Student: The target is tRNA pseudouridine synthase C from Gammaproteobacteria, possibly just one domain: MLEILYQDPWLVAVNKPAGWLVHRSWLDRDEKVVVMQTVRDQIGQHVFTAHRLDRPTSGVLLMGLSSEAGRRLAQQFRAAPHP

The starting nanobody, numbered sequentially, is: QVQLVESGGGSVQAGGSLRLSCAASGSTSSIIEMGWFRQAPGKEREGVAALDTDDLTTYYANSVKGRFTVSLDNAKNTVYLQMNSLKPEDTALYYCAARPLLLRSSDDPTENLYWGQGTQVTVSA

A model of the two together, with the target as the first chain:
Amino acid sequence: MLEILYQDPWLVAVNKPAGWLVHRSWLDRDEKVVVMQTVRDQIGQHVFTAHRLDRPTSGVLLMGLSSEAGRRLAQQFRAAPHP
Amino acid sequence: QVQLVESGGGSVQAGGSLRLSCAASGSTSSIIEMGWFRQAPGKEREGVAALDTDDLTTYYANSVKGRFTVSLDNAKNTVYLQMNSLKPEDTALYYCAARPLLLRSSDDPTENLYWGQGTQVTVSA
């Protein structure tokens, strides 16, 4: 279970632990320590990446709750200073 | 918006080597994973190798570990597959694949991938 820091109809914010992957590789399909699928299962709906944190990095990860929300959020990360 | 072009396929005797190349063009700054699949006639497409474009972590299918090496030249947006000690069972159409940043939380790890057209590798006994 991951700590959900914030959720509204458009996005979810989680506290990503160190050692967790944001997404799964096509050759590591048995990996269970994956943020996207864990959060999808916790909140009962698909999530969409907008940025990533490396496996060893912990911190706030934002994901969209629709393809459009994910895309808009990703555009904000490209325009904003790095956290 | 990403195009992938494979090259380097061909015919070789068992025990030989080949190096495949895949050049990416278009919106390449958003690619987070690159690598290779293959498909032999009458079989399902299977993953061969993958590389995370940020930390350069590599993954391999068990059938190719120790024989194949995936690598990336970031300056050229080109991923390579060095194939050594080739066997007849390595004969297949080899596809380059790339994963974009914007992903849906699917259980299918091949969802949202960009694909090349493929390059044939044939290994004679």
């Amino acid at each position: 279970m991951l700590e959900i820091l914030y959720q509204d109809p458009w996005l979810v914010a989680v506290n990503k632990p160190a050692g967790w992957l944001v997404h799964r590789s096509w050759l590591d399909r048995d990996e269970k320590v994956v943020v996207m699928q864990t959060v999808r299962d916790q909140i009962g709906q698909h999530v969409f990446t907008a940025h990533r944190l490396d496996r060893p990095t912990s911190g706030v990860l934002l994901m969209g709750l629709s393809s459009e929300a994910g895309r808009r959020l990703a555009q904000q990360f490209r325009a904003a200073p790095h956290p | 918006q990403v195009q992938l072009v494979e090259s380097g396929g061909g015919s070789v005797q068992a025990g030989g080597s080949l190096r495949l190349s895949c050049a990416a063009s278009g919106s390449t700054s958003s690619i987070i994973e690159m690598g290779w699949f293959r498909q032999a006639p009458g079989k399902e497409r299977e993953g061969v190798a993958a590389l995370d474009t940020d930390d350069l972590t590599t993954y391999y299918a068990n059938s190719v570990k120790g024989r194949f090496t995936v690598s990336l030249d970031n300056a050229k947006n080109t991923v390579y597959l060095q194939m050594n000690s080739l066997k007849p069972e390595d004969t297949a159409l080899y596809y380059c694949a790339a994963r974009p940043l914007l992903l849906r939380s699917s259980d299918d790890p091949t969802e949202n991938l960009y694909w090349g057209q493929g390059t044939q590798v044939t290994v004679s006994a």

Tutor: Every structure and binding outcome here is computed rather than measured.

Student: In CDR3, binder R99 rests against target H23 and hydrogen-bonds to the R24 backbone. Does R99W reduce affinity?

Tutor: Yes, predicted affinity falls sharply, and no reliable pose emerges. A rigid indole probably cannot reproduce arginine's flexible reach. The starting design remains the parent.

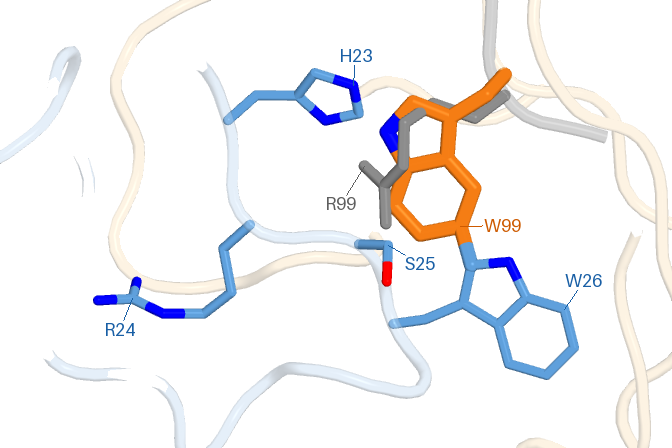
R99W beside target H23, R24, S25 and W26, with the old side chain gray, the new one orange and target residues blue. In every panel, a dashed line is a polar contact in that particular model; the discussion ignores those that don't recur across predictions.

Student: In CDR1, E33 hydrogen-bonds to target S25 and packs against it and W26, which binder M34 only grazes. Does E33V+M34W leave affinity intact?

Tutor: No, predicted affinity drops, and the parent stays. The pose is uncertain, so the lost hydrogen-bonding group and the added bulk are both only suspects.

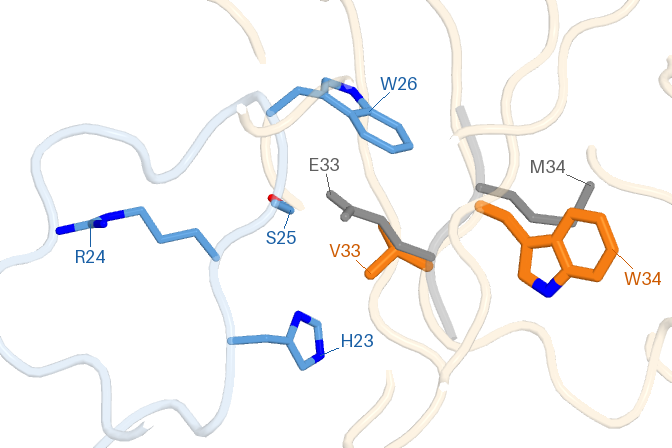
E33V+M34W beside target H23, R24, S25 and W26.

Student: Binder S29 has no stable contact, and Y59 lies against target S25, L27 and D28. F or L at 103 differ in shape: the present leucine touches target H23 and M36 and bonds to T49 through its backbone. Is S29Y+Y59M+L103F likely to be harmful?

Tutor: No, it is predicted to help, and becomes the parent. Y29 hydrogen-bonds to target R78 and packs against it, M59 retains L27 and D28, and F103 adds packing on T49. Either new ring may contribute.

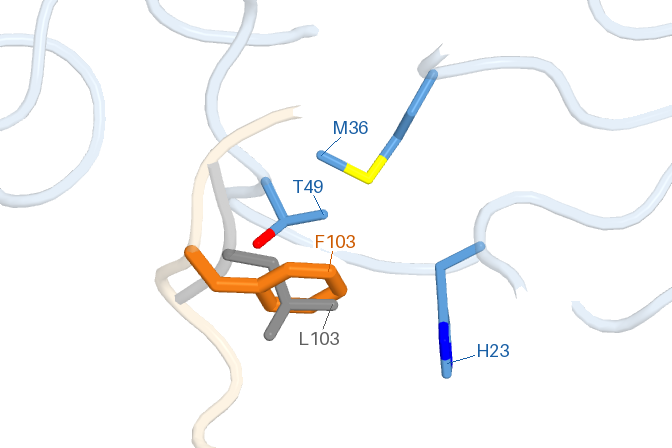
L103F with target H23, M36 and T49.

Student: In CDR2, D52 forms a salt bridge with target R52. Binder R104 leans on target H46 and F48, while S105 hydrogen-bonds to R40, H46 and V47. Assess whether D52S+R104V+S105V damages binding.

Tutor: It does; predicted binding suffers badly, so the parent stays. V104 keeps its packing, but S52 loses the bridge and V105 retains only a backbone bond to target V47. The missing polar contacts are plausible causes.

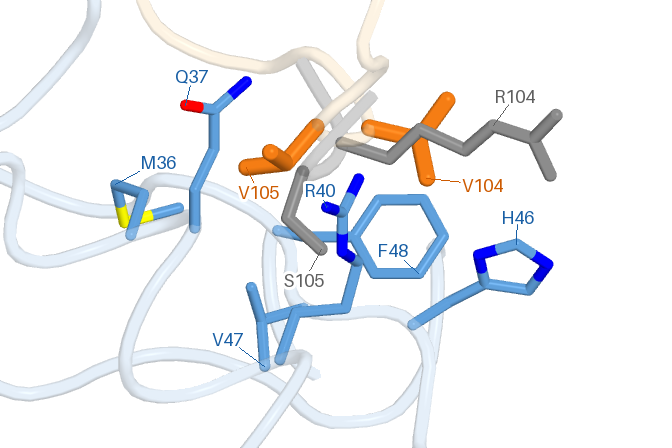
S105V+R104V with target M36, Q37, R40, H46, V47 and F48.

Student: Binder L102 sits against target G70 and R71. Does L102Q leave binding intact?

Tutor: No, it impairs modelled binding and is dropped. Q102 touches target A74 instead, apparently giving up leucine's packing without earning a hydrogen bond.

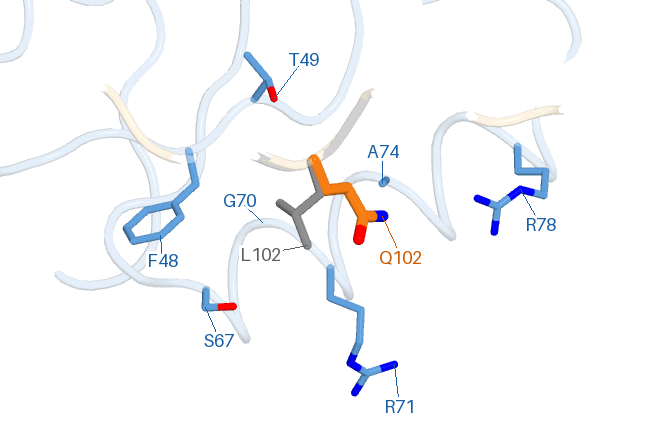
L102Q with target F48, T49, S67, G70, R71, A74 and R78.

Student: Binder S105 has those bonds to target R40, H46 and V47. True or false: S105W would outperform the parent.

Tutor: False, it is predicted to underperform and is discarded. The indole touches target H23, R24, V34, M36, Q37 and R40, but only the V47 backbone bond survives, and binder S106 loses its bond to Q37. Broader packing seems a poor trade for serine's hydrogen bonds.

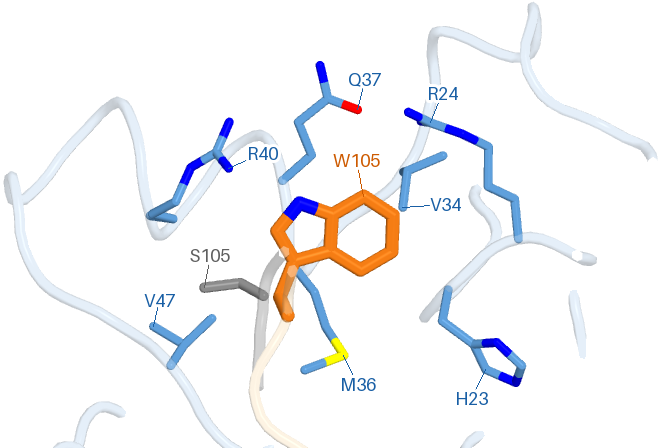
S105W with target H23, R24, V34, M36, Q37, R40 and V47.

Student: D55 in CDR2 has no lasting target contact. Does D55N reduce affinity?

Tutor: No, it raises predicted affinity and is carried forward. N55 only brushes target D54. Removing a negative charge near that aspartate may ease repulsion.

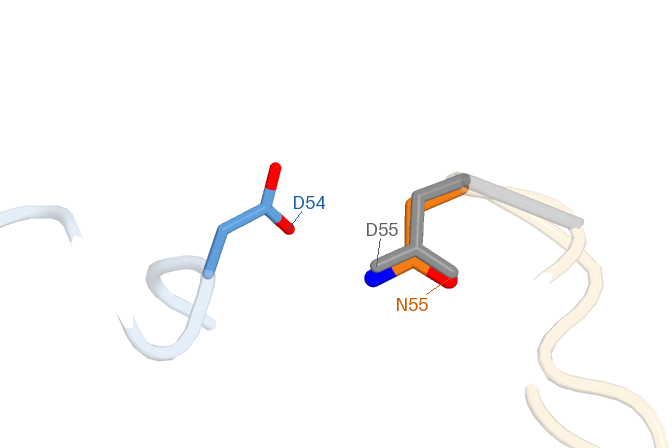
D55N near target D54.

Student: On this parent, S105 still bonds to target R40, H46 and V47. Does S105W leave affinity intact here?

Tutor: No, predicted affinity drops again, and serine stays. The same bonds give way to the same packing, suggesting that N55 does not alter this site's needs.

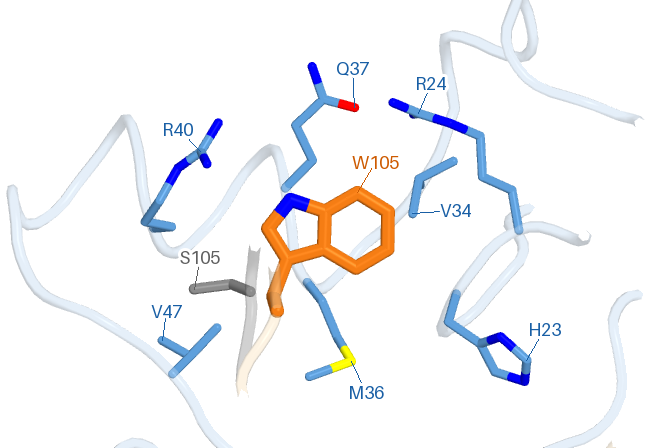
S105W among target H23, R24, V34, M36, Q37, R40 and V47.

Student: I32 in CDR1 packs against target H23 and R52, and binder R104 against H46 and F48. Is I32S+R104A likely to be harmful?

Tutor: Yes, predictions make it very harmful, so the parent stands. S32 scarcely reaches target R52, A104 keeps only F48, and binder D54 loses a salt bridge to R52. Shortening both side chains probably leaves gaps.

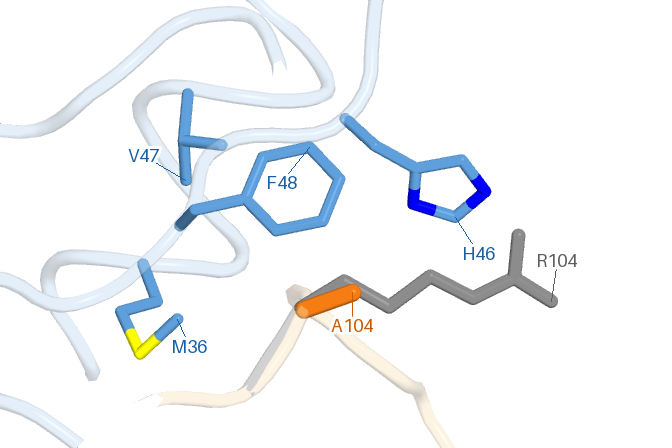
R104A with target M36, H46, V47 and F48.

Student: Binder G35 grazes target W26, and L113 packs against it. Assess whether G35R+L113F damages binding.

Tutor: It does; predicted binding suffers severely, with no dependable pose, and neither mutation is kept. The larger side chains may crowd the space target W26 occupies.

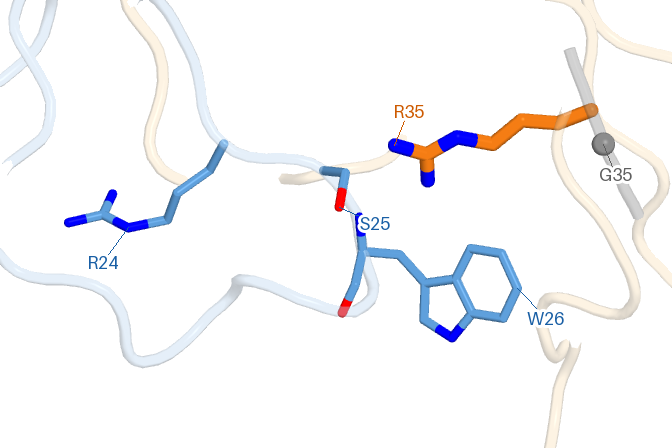
G35R beside target R24, S25 and W26.

Student: Binder Y29 rests on target R78, and L113 on W26. Does Y29F+L113Y leave binding intact?

Tutor: No, it impairs predicted binding, and the parent stays. F29 spreads across target R71, A74, Q75 and R78, and Y113 bonds to the W26 backbone. However, binder E33 loses its hold on target S25 and W26, a shift that may outweigh those gains.

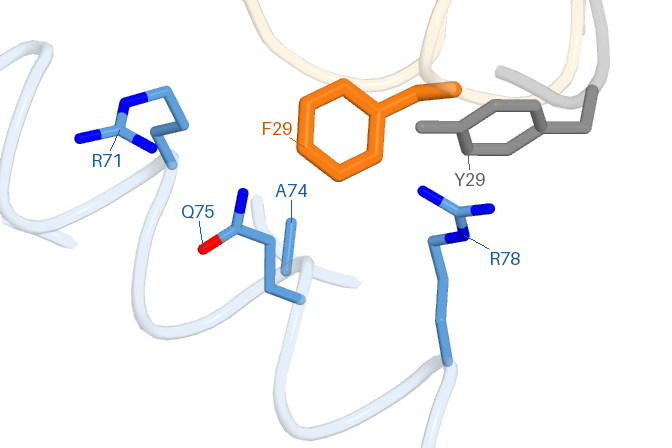
Y29F with target R71, A74, Q75 and R78, the old binder overlaid on the new pose.

Student: Binder D52 pairs with target R52. True or false: D52Q would outperform the parent.

Tutor: False, it is expected to underperform, so aspartate stays. Q52 still hydrogen-bonds to the arginine, but a neutral amide cannot form a salt bridge. The charge probably matters.

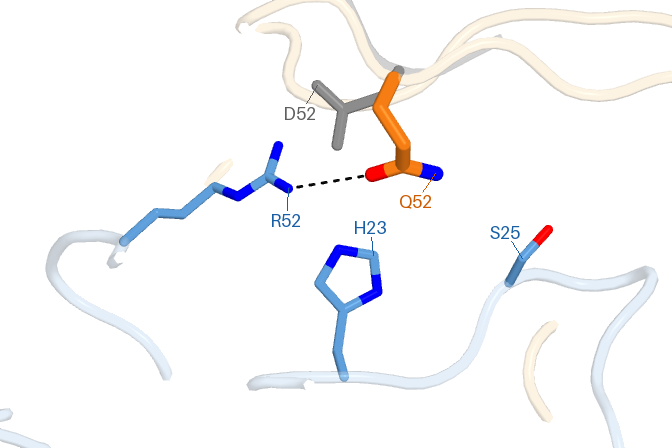
D52Q with target H23, S25 and R52.

Student: Binder L102 touches target G70 and R71, while T110 has no stable partner. Does L102G+T110E reduce affinity?

Tutor: No, predicted affinity rises, giving a new parent. G102 bonds to target T49 through its backbone, a role binder L101 gives up while gaining A74 and R78. E110 forms a salt bridge with target R29, and binder D54 with R78. Glycine may let the loop resettle, but the new charge could also explain the gain.

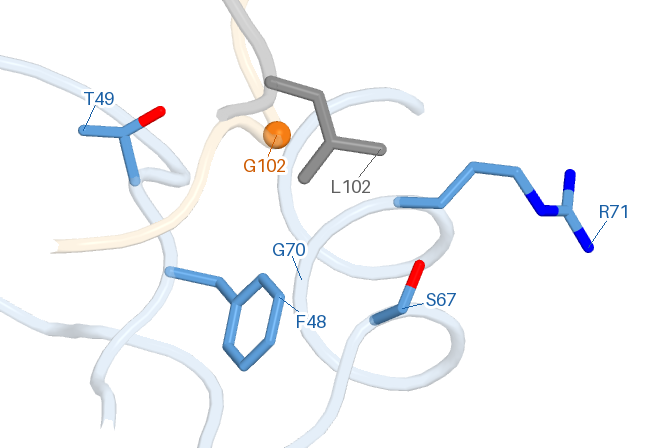
L102G with target F48, T49, S67, G70 and R71.

Student: Binder P100 makes no consistent contact, and R104 lies against target H46 and F48. Does P100D+R104E leave affinity intact?

Tutor: Predicted affinity actually increases, and both carry forward. E104 keeps the packing and adds a hydrogen bond to target H46, while D100 still has no partner. The bond may help, as may extra negative charge facing an arginine-rich surface.

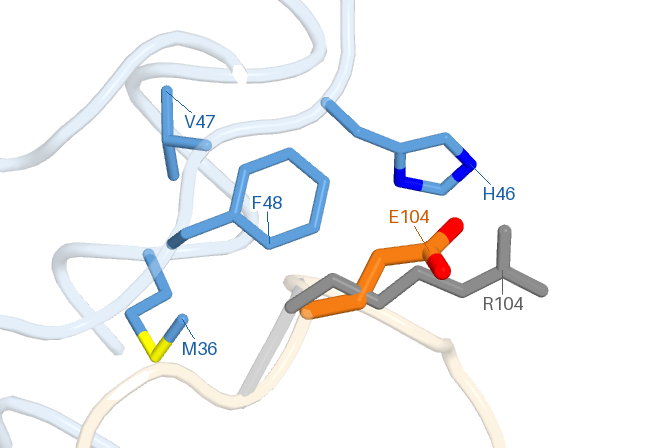
R104E with target M36, H46, V47 and F48.

Student: Binder M59 contacts target S25, L27 and D28, G102 bonds to T49, and D107 forms a salt bridge with R40. Is M59L+G102A+D107A likely to be harmful?

Tutor: Yes, it is predicted to hurt, so the parent stands. A102 preserves the backbone bonds, but L59 loses target S25 and A107 merely skims R24 and R40. The lost bridge is a plausible cause, though untested alone.

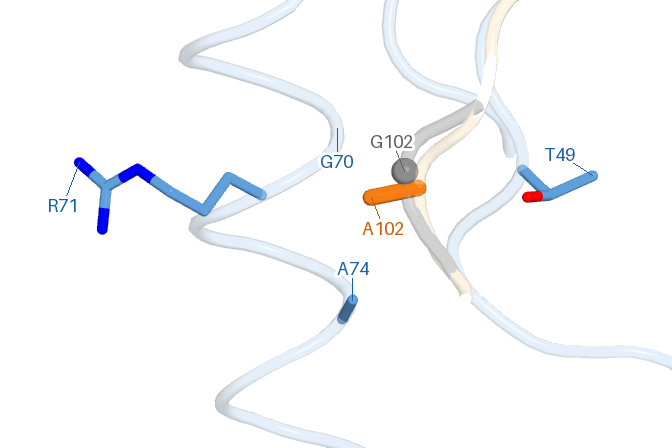
G102A with target T49, G70, R71 and A74.

Student: Binder N55 brushes target D54. G102 and F103 bond to target T49, and F103 packs against H23, M36 and T49. Assess whether N55Y+G102W+F103I damages binding.

Tutor: It does; predicted binding suffers greatly, and the parent stays. Y55 bonds to the backbone of target R52 and D54, and I103 keeps phenylalanine's contacts. W102 trades its T49 bonds for packing on R71 and A74, while binder E104 loses its bond to H46 and Y29 leaves R78. Added bulk may displace the loops.

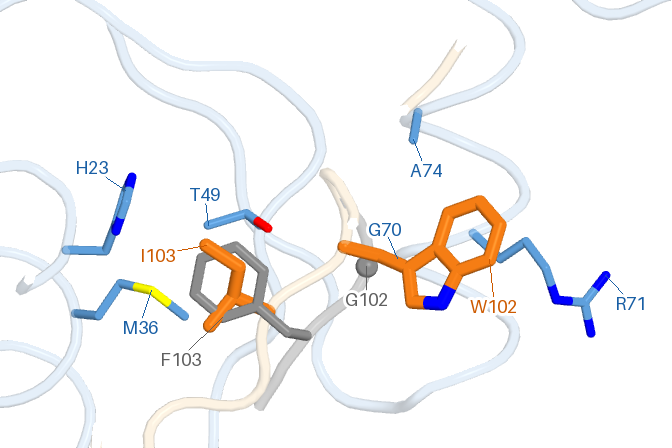
F103I+G102W with target H23, M36, T49, G70, R71 and A74.

Student: Which design is best overall?

Tutor: The one carrying S29Y+D55N+Y59M+P100D+L102G+L103F+R104E+T110E, predicted to bind far better than the start, with a confidently modelled interface: QVQLVESGGGSVQAGGSLRLSCAASGSTYSIIEMGWFRQAPGKEREGVAALDTDNLTTMYANSVKGRFTVSLDNAKNTVYLQMNSLKPEDTALYYCAARDLGFESSDDPEENLYWGQGTQVTVSA

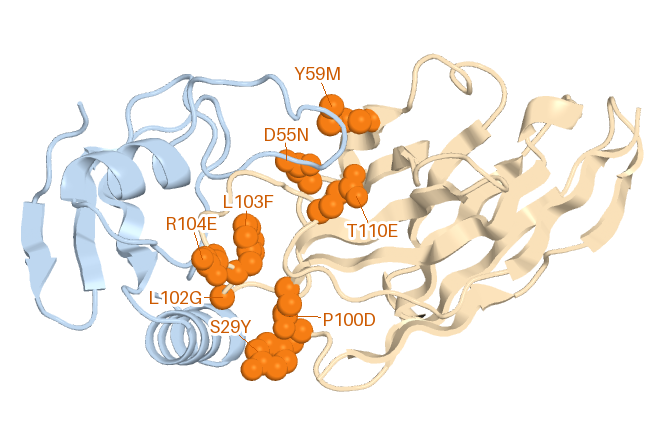
The final complex, target pale blue and binder pale orange, with side chains that differ from the start as orange spheres.

Student: What does this target want from a binder?

Tutor: The predictions favor a CDR3 whose backbone bonds to target T49 and V47, with small serine at 105 and R99 retained. The best design also has G102, hydrophobic L101 and F103, and E104 against target H46, though its mutations there arrived in combinations.

They favor acidic side chains facing the target's arginines: binder D52 and D54 at R52, D107 at R40, and D108 and E110 at R29. Near target D54, neutral asparagine is preferred to aspartate at binder position 55.

Target W26 nestles among binder E33, F37, A50, P109 and L113, while binder I32 covers target H23 and R52, and Y29 covers R78. The predictions argue against crowding the W26 pocket, putting tryptophan at 99 or 105, or trading salt bridges and hydrogen bonds for extra packing.